# Reshaping a minibinder against a VWFA domain

A tryptophan sits on a loop of our target, a VWFA domain-containing protein, between a histidine and a second tryptophan. Nearby helices complete the site with a mix of hydrophobic and charged side chains.

The target sequence: MATLRAKRAARLDARHLRYRRQEGAGAVLHCFVLDCSGSMLAGERLARAKGLLVALFDRAYRERADIALVCFGGGRAEVRRQPGAAHWWNERWVAPIGGGGGTPLSLGLASAATVLARAARRKPTHRRRLWLLTDGRTNERPEAPSSADEIVVVDFDEGAIRAGRCAQLAHAWDAQYVSAVALSDG

The starting design, a helical minibinder of 66 residues: NSEERMFKAFRKALKLSGFSEKEIEEISKEFDYEEANKLYHELSDGLSDEKREELVKYRMKIYSQQ

A model of the two together, with the target as the first chain:
Amino acid sequence: MATLRAKRAARLDARHLRYRRQEGAGAVLHCFVLDCSGSMLAGERLARAKGLLVALFDRAYRERADIALVCFGGGRAEVRRQPGAAHWWNERWVAPIGGGGGTPLSLGLASAATVLARAARRKPTHRRRLWLLTDGRTNERPEAPSSADEIVVVDFDEGAIRAGRCAQLAHAWDAQYVSAVALSDG
Amino acid sequence: NSEERMFKAFRKALKLSGFSEKEIEEISKEFDYEEANKLYHELSDGLSDEKREELVKYRMKIYSQQ
Repeated sequence: MATLRAKRAARLDARHLRYRRQEGAGAVLHCFVLDCSGSMLAGERLARAKGLLVALFDRAYRERADIALVCFGGGRAEVRRQPGAAHWWNERWVAPIGGGGGTPLSLGLASAATVLARAARRKPTHRRRLWLLTDGRTNERPEAPSSADEIVVVDFDEGAIRAGRCAQLAHAWDAQYVSAVALSDG
Repeated sequence: NSEERMFKAFRKALKLSGFSEKEIEEISKEFDYEEANKLYHELSDGLSDEKREELVKYRMKIYSQQ
């Protein structure tokens, strides 16, 4: 056991000896804004969002990018991850937010804007990309968050034949639009 | 559960890195969740682009299940 473990550790260490982690100008912060409301429980949408976020976190780690996570629902927003390296995943970060009322999308975006504004002051040379993950079931028409250099709207309402609320929002923001299915399938 | 999914991803990373099934079973018994999670990322960084994409798609699939 000890001998095998030592041999396996040495092999793993040798494979990674030349690996070098660098941060520099042009590094990226990915700020994810996830809809954790009740409508996202339907059709396994939140479970699919979890799988997608795990994959995006893995890619962010490889790119030496930071990640942040804001969830909204139930009339509030919660910062589930402050900006940092994507070397951990905790499934509780995507737990639903119960309750009702309020303007949860606007609250989620306002919370994300605060996170991004702070990041802009601390690391002004880093790019800030905001990802909105939602099914678009809202009457809200919020403004684009001002501290994001790029915005991607990921649409979890995959049954729409014509442009839905997510596509309309992305168009109003001059943001990139993508369906969750298309992003998952590659 | 979360721990089971992490160990599934870890085992897949070891397989794609060239470890045998016997080696994977021994390593899996020796590493806890925290160690496995850290080594997962190191293993992933050592893979070819093709194998890394396979690993990422696998992890996405298992985490998308209930």

All structures and binding effects here are computed, not measured. Each candidate makes one or more swaps in the best design so far, called the reference, and is compared with it. Swaps always belong to the binder.

1. S17E changes a serine on the binder's first helix that has no lasting contact with the target. Its predicted effect on binding is essentially nil. The glutamate forms a salt bridge with target R15, but exposed charge pairs often gain little over contact with water, which may apply here. The starting design stays the reference.

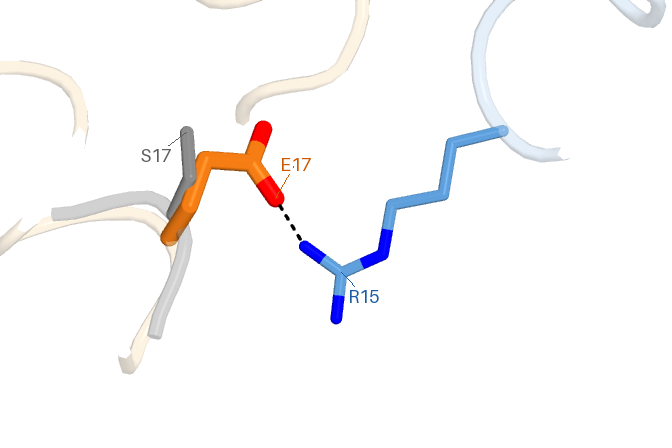
S17E beside target R15, with the old side chain gray, the new one orange and the target's residues blue. Dashes in these pictures mark polar contacts in a single prediction; only those that persist from model to model count as bonds in the text.

2. E42R reverses a charge on the third helix, where the glutamate has no regular partner on the target. Bearing this swap, the binder is predicted to bind less strongly, so it is dropped. The arginine only grazes target D13 and H16. Added positive charge may be unwelcome near such an arginine-rich stretch of the target.

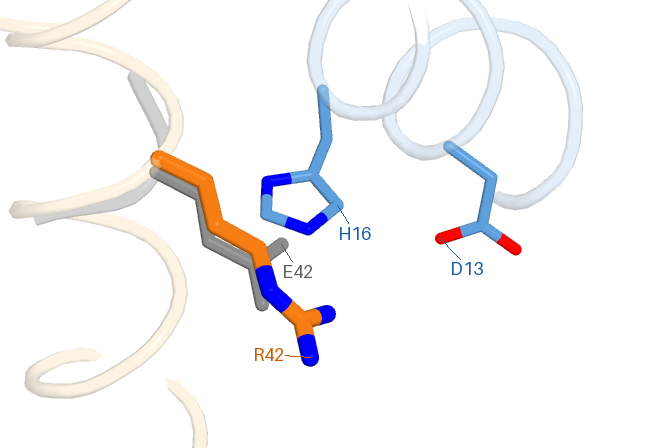
E42R with target D13 and H16.

3. S44L replaces a third-helix serine that makes no consistent target contact. The computed verdict is a greatly improved binder, and it becomes the reference. The leucine rests against target D58, and the pose shifts. Binder N37 moves its hydrogen bond from the backbone of target H87 to that of W89, which binder Y33 releases. Binder H41 gains a hydrogen bond to the backbone of target A86 and packing on W88, while binder R59 stops packing on target D58. The larger side chain probably fills a gap and reseats the helix against the tryptophan loop.

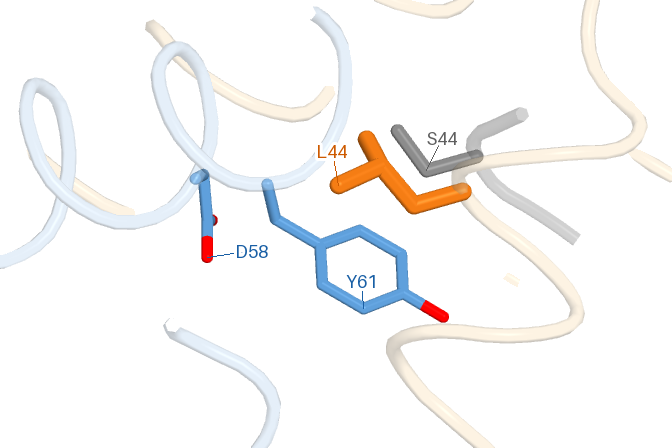
S44L with target D58 and Y61.

4. S17D/H41L alters a serine that brushes target R11 and a well-connected histidine. H41 lies against target Y61, H87 and W88, and hydrogen-bonds to target D58 and the backbone of A86 and H87. Built into the reference, the pair loosens predicted binding sharply and is discarded. D17 forms salt bridges with target R11 and R15, and binder E42 engages target H16, but L41 loses W88 and the histidine's hydrogen bonds. A poorer fit to the loop is the likelier cause, though neither swap is tested alone.

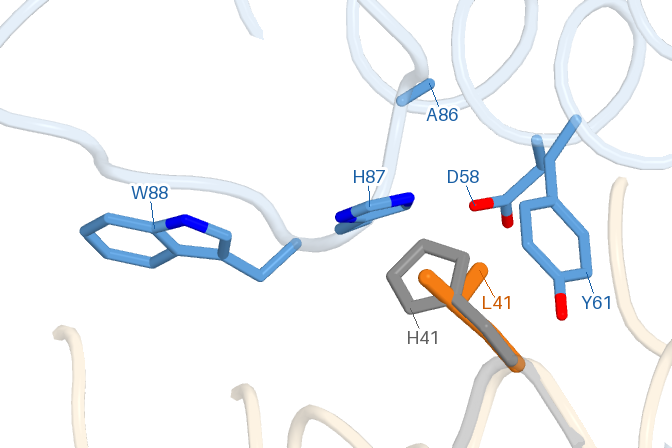
H41L with target D58, Y61, A86, H87 and W88.

5. N37Y enlarges an asparagine that leans on target W88 and hydrogen-bonds to the backbone of W89. Given this swap, the candidate is expected to fall far short of the reference, which stands. The tyrosine keeps W88 but trades the W89 bond for one to target D58, also touching Y61. The pose shifts, and binder H41 loses its bonds to the loop backbone. The ring seems too bulky to preserve the helix's seating.

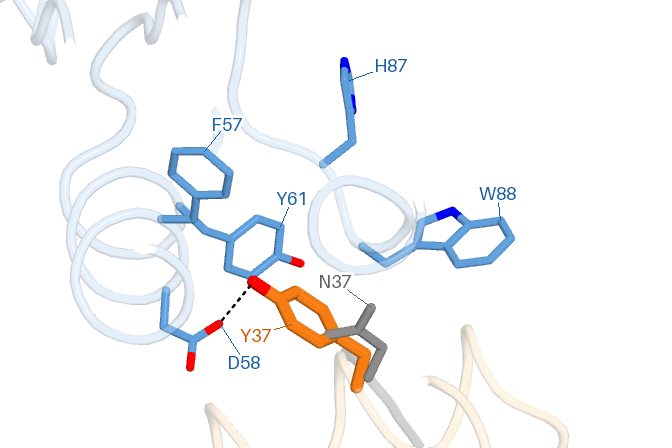
N37Y with target F57, D58, Y61, H87 and W88, the old binder laid onto the new pose.

6. S2E replaces a serine that touches and hydrogen-bonds to target E91. What this does to modelled binding is next to nothing, so the serine stays. The glutamate sits near the like charge of E91, and in a shifted pose binder F19 gains target L12 while binder Y63 loses E91. These changes may offset one another, or the tip of the helix may simply be forgiving.

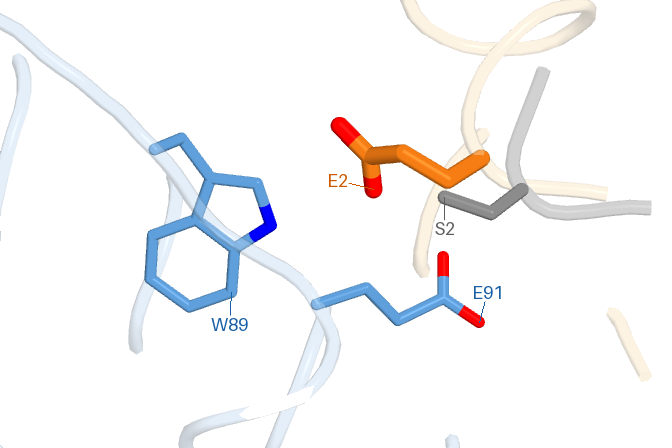
S2E with target W89 and E91.

7. S2K/R59S changes that same serine and an arginine on the fourth helix, which lies against target V54 and forms a salt bridge with D58. Carrying both swaps, the binder is predicted to bind far less strongly, and neither is kept. No reliable pose emerges, so new contacts cannot be read. Losing the arginine's reach and charge is plausible as a cause, but the lysine may contribute.

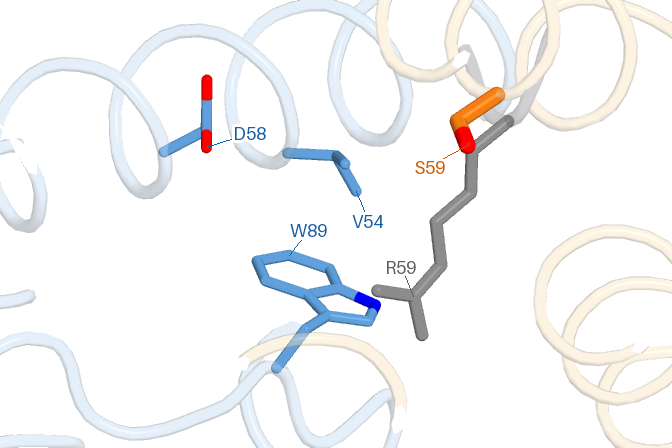
R59S with target V54, D58 and W89.

8. E42F puts an aromatic ring in place of a glutamate that now just skims target Y61. The predicted verdict is a severely impaired binder, and the reference stands. The candidate has no dependable placement on the target, and the glutamate's faint contact does not explain so large a loss.

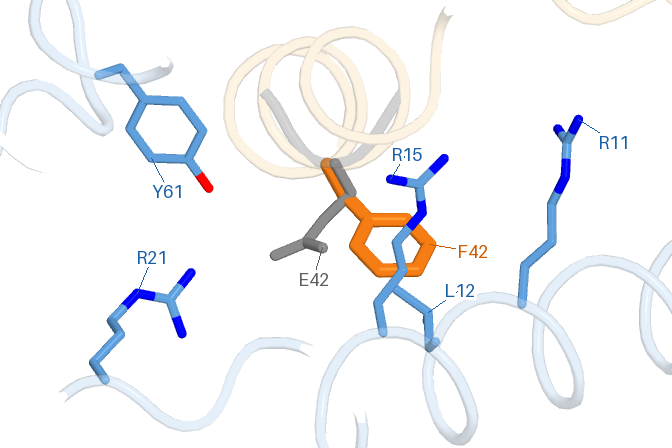
E42F laid onto the earlier design's pose, with target R11, L12, R15, R21 and Y61.

9. M60T shortens a fourth-helix methionine nestled among target G51, L52, A55 and S184. Introduced into the reference, it greatly weakens computed binding and is dropped. The bound arrangement becomes uncertain. Small residues such as glycine and alanine leave room on a helix surface, which a long, flexible methionine probably fills better than a short, polar threonine.

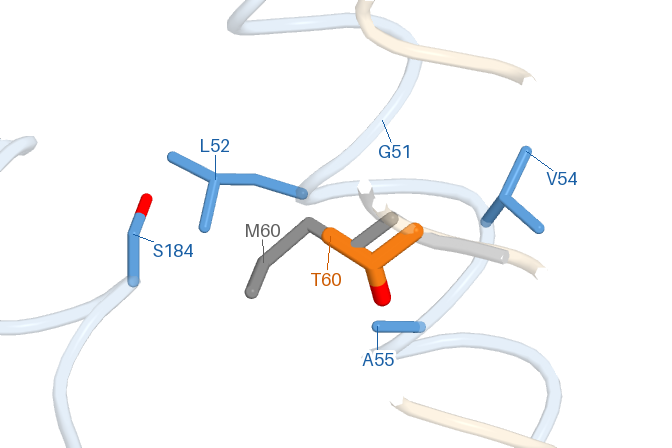
M60T with target G51, L52, V54, A55 and S184.

10. S2D/F31Y changes the serine bonded to target E91 and a loop phenylalanine with no stable target contact. With these swaps, the candidate is expected to roughly equal the reference, which is retained. D2 sits by the negative E91, and Y31 hydrogen-bonds to target R8. Binder N37 loses its bond to target W89, while binder H41 and D45 stop packing on target W88 and Y61, respectively. Gains and losses may cancel, or each may be small.

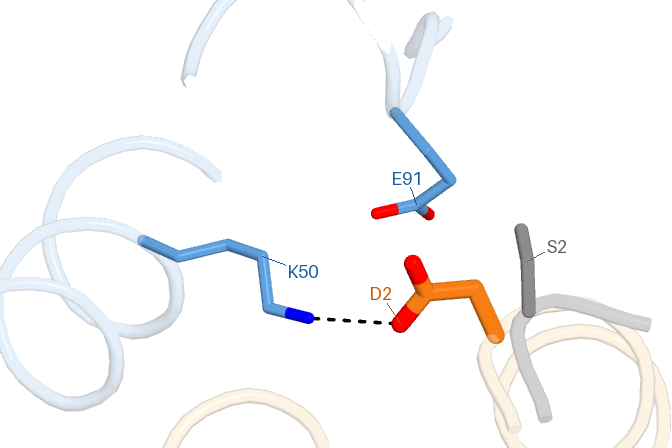
S2D with target K50 and E91.

11. H41N alone replaces the histidine that spans target D58, Y61 and the tryptophan loop. Its effect is a large drop in predicted binding, so the reference is unchanged. The asparagine touches target H87 and W88 but loses Y61 and the hydrogen bonds. As the pose shifts, binder Y33 and E34 pick up contacts around target N90 and R92, while binder Y40 and L44 leave target D58. A small amide apparently cannot hold the helix in place as the ring does.

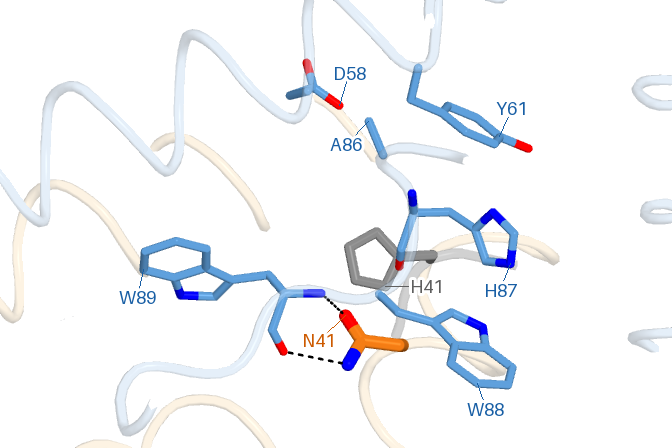
H41N with target D58, Y61, A86, H87, W88 and W89.

12. N37Q/H41Y changes that histidine along with the asparagine that meets target W88 and the W89 backbone. Bearing both, the binder is predicted to bind more strongly, and it becomes the reference. Q37 preserves the asparagine's contacts. Y41 packs against target Y61, H87 and W88 without the histidine's hydrogen bonds. Since leucine missed W88 and asparagine missed Y61, a ring spanning this aromatic cluster may matter more than those bonds. Still, the gain belongs to the pair, as neither swap is isolated.

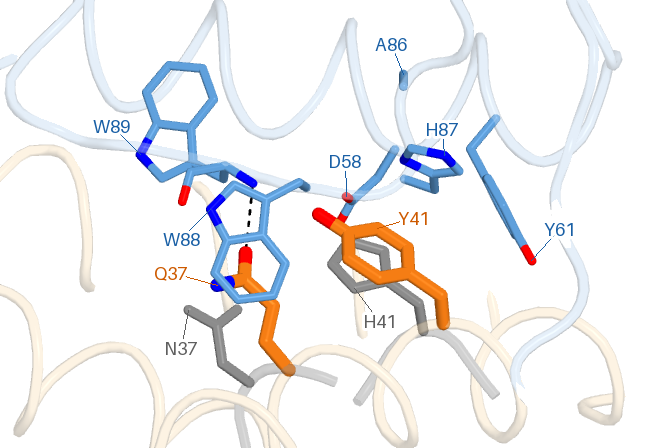
N37Q/H41Y with target D58, Y61, A86, H87, W88 and W89.

13. V56A trims a fourth-helix valine that sits against the target's A55, D58 and R59. Made in the new reference, the swap loosens modelled binding drastically and is rejected. There is no trustworthy pose to inspect. Alanine suits helices well, so lost hydrophobic packing is a likelier cause than a damaged helix.

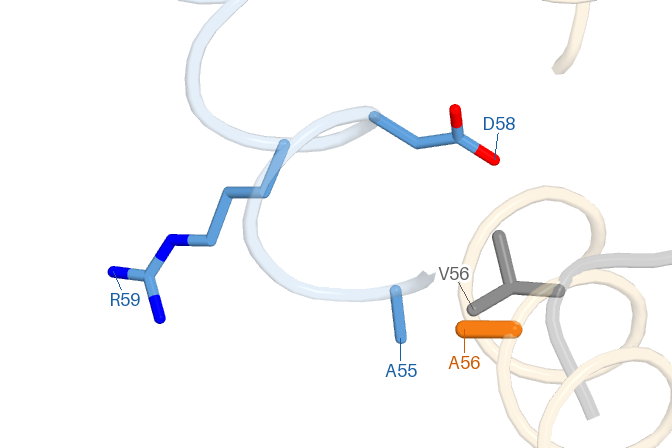
V56A with target A55, D58 and R59.

14. E53K/R59M alters salt-bridging residues: binder E53 pairs with target R59, while binder R59 pairs with target D58 and touches V54. Given both swaps, the candidate is expected to fall well short of the reference, and it is set aside. Its pose is unresolved. Lysine would face a like charge and methionine cannot form a salt bridge, so either or both could be responsible.

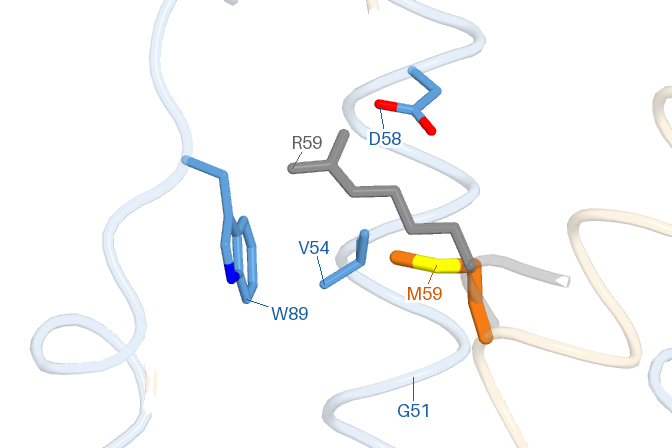
R59M with target G51, V54, D58 and W89.

15. M60V puts a branched hydrophobic residue in place of the methionine covering target G51, L52, A55 and S184. What it does to predicted binding is reduce it steeply, and methionine stays. No convincing complex results. Valine resembles threonine in shape but has no hydroxyl, so their shared outcome suggests that hydrophobicity is not enough. Both lack reach, and both branch close to the backbone, which helices tend to disfavor.

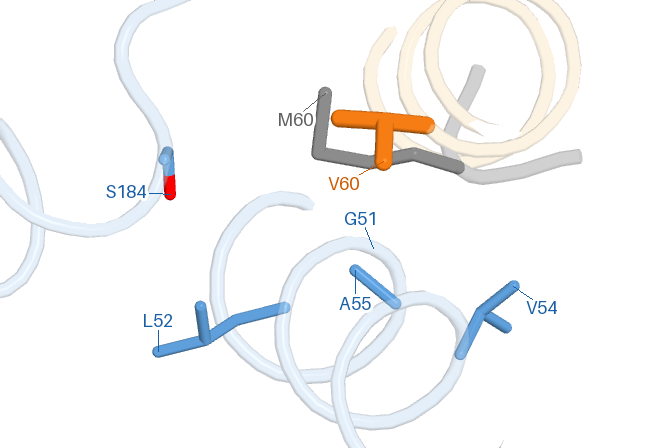
M60V with target G51, L52, V54, A55 and S184.

16. R5E/R59P replaces binder R5, which pairs with target E91 near the like-charged K50, and binder R59, the partner of target V54 and D58. With this pair, the binder is predicted to bind much less strongly, and the reference holds. The candidate cannot be placed with confidence. Both salt bridges are presumably lost, and proline may distort the fourth helix, but these effects cannot be separated.

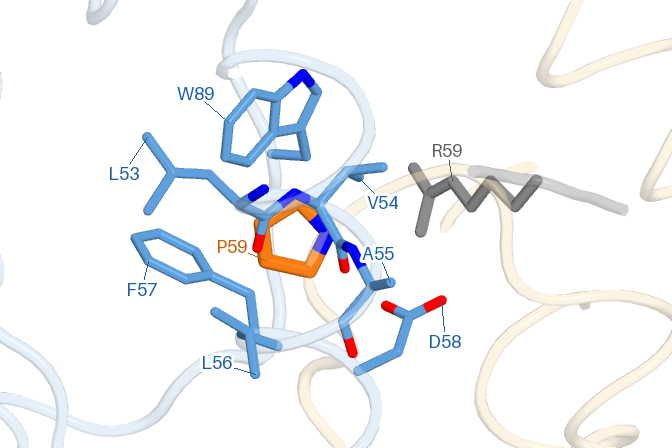
R59P laid onto the earlier design's pose, with target L53 through D58 and W89.

The best design overall is candidate 12, which carries N37Q/H41Y/S44L and is predicted to bind far better than the start, with a confidently modelled interface.

Its sequence: NSEERMFKAFRKALKLSGFSEKEIEEISKEFDYEEAQKLYYELLDGLSDEKREELVKYRMKIYSQQ

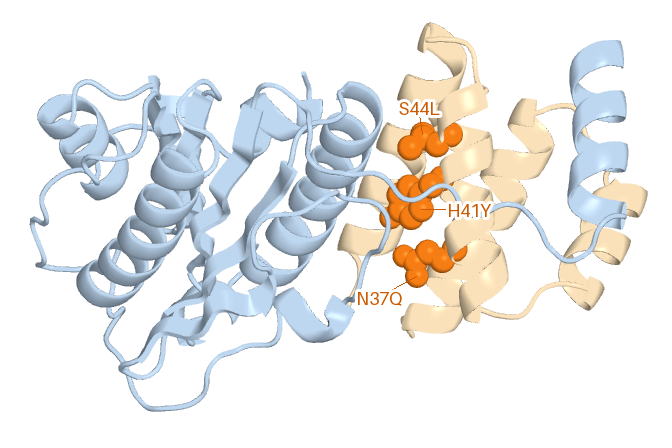
The final complex, with the target pale blue, the binder pale orange and the side chains changed by N37Q/H41Y/S44L as orange spheres.

So what does this target want? The predictions favor an interface carried by the binder's third and fourth helices. On the third, they favor leucine at 44 against target D58, the only gain traced to a single swap, alongside binder Y40, which hydrogen-bonds to D58 but was never varied. They also favor an aromatic ring at 41 spanning target Y61, H87 and W88, and an amide at 37 beside the tryptophan loop.

On the fourth helix, they favor valine's bulk at 56 and a long, flexible methionine at 60 over target G51 and A55. Binder R59 and E53, opposite target D58 and R59, look worth keeping, although that evidence comes only from paired swaps.

The predictions argue against shrinking binder positions 56 or 60, tyrosine at 37, leucine or asparagine at 41, and arginine or phenylalanine at 42. Acidic residues at binder positions 2 and 17 bring no clear predicted gain, even where they add a salt bridge.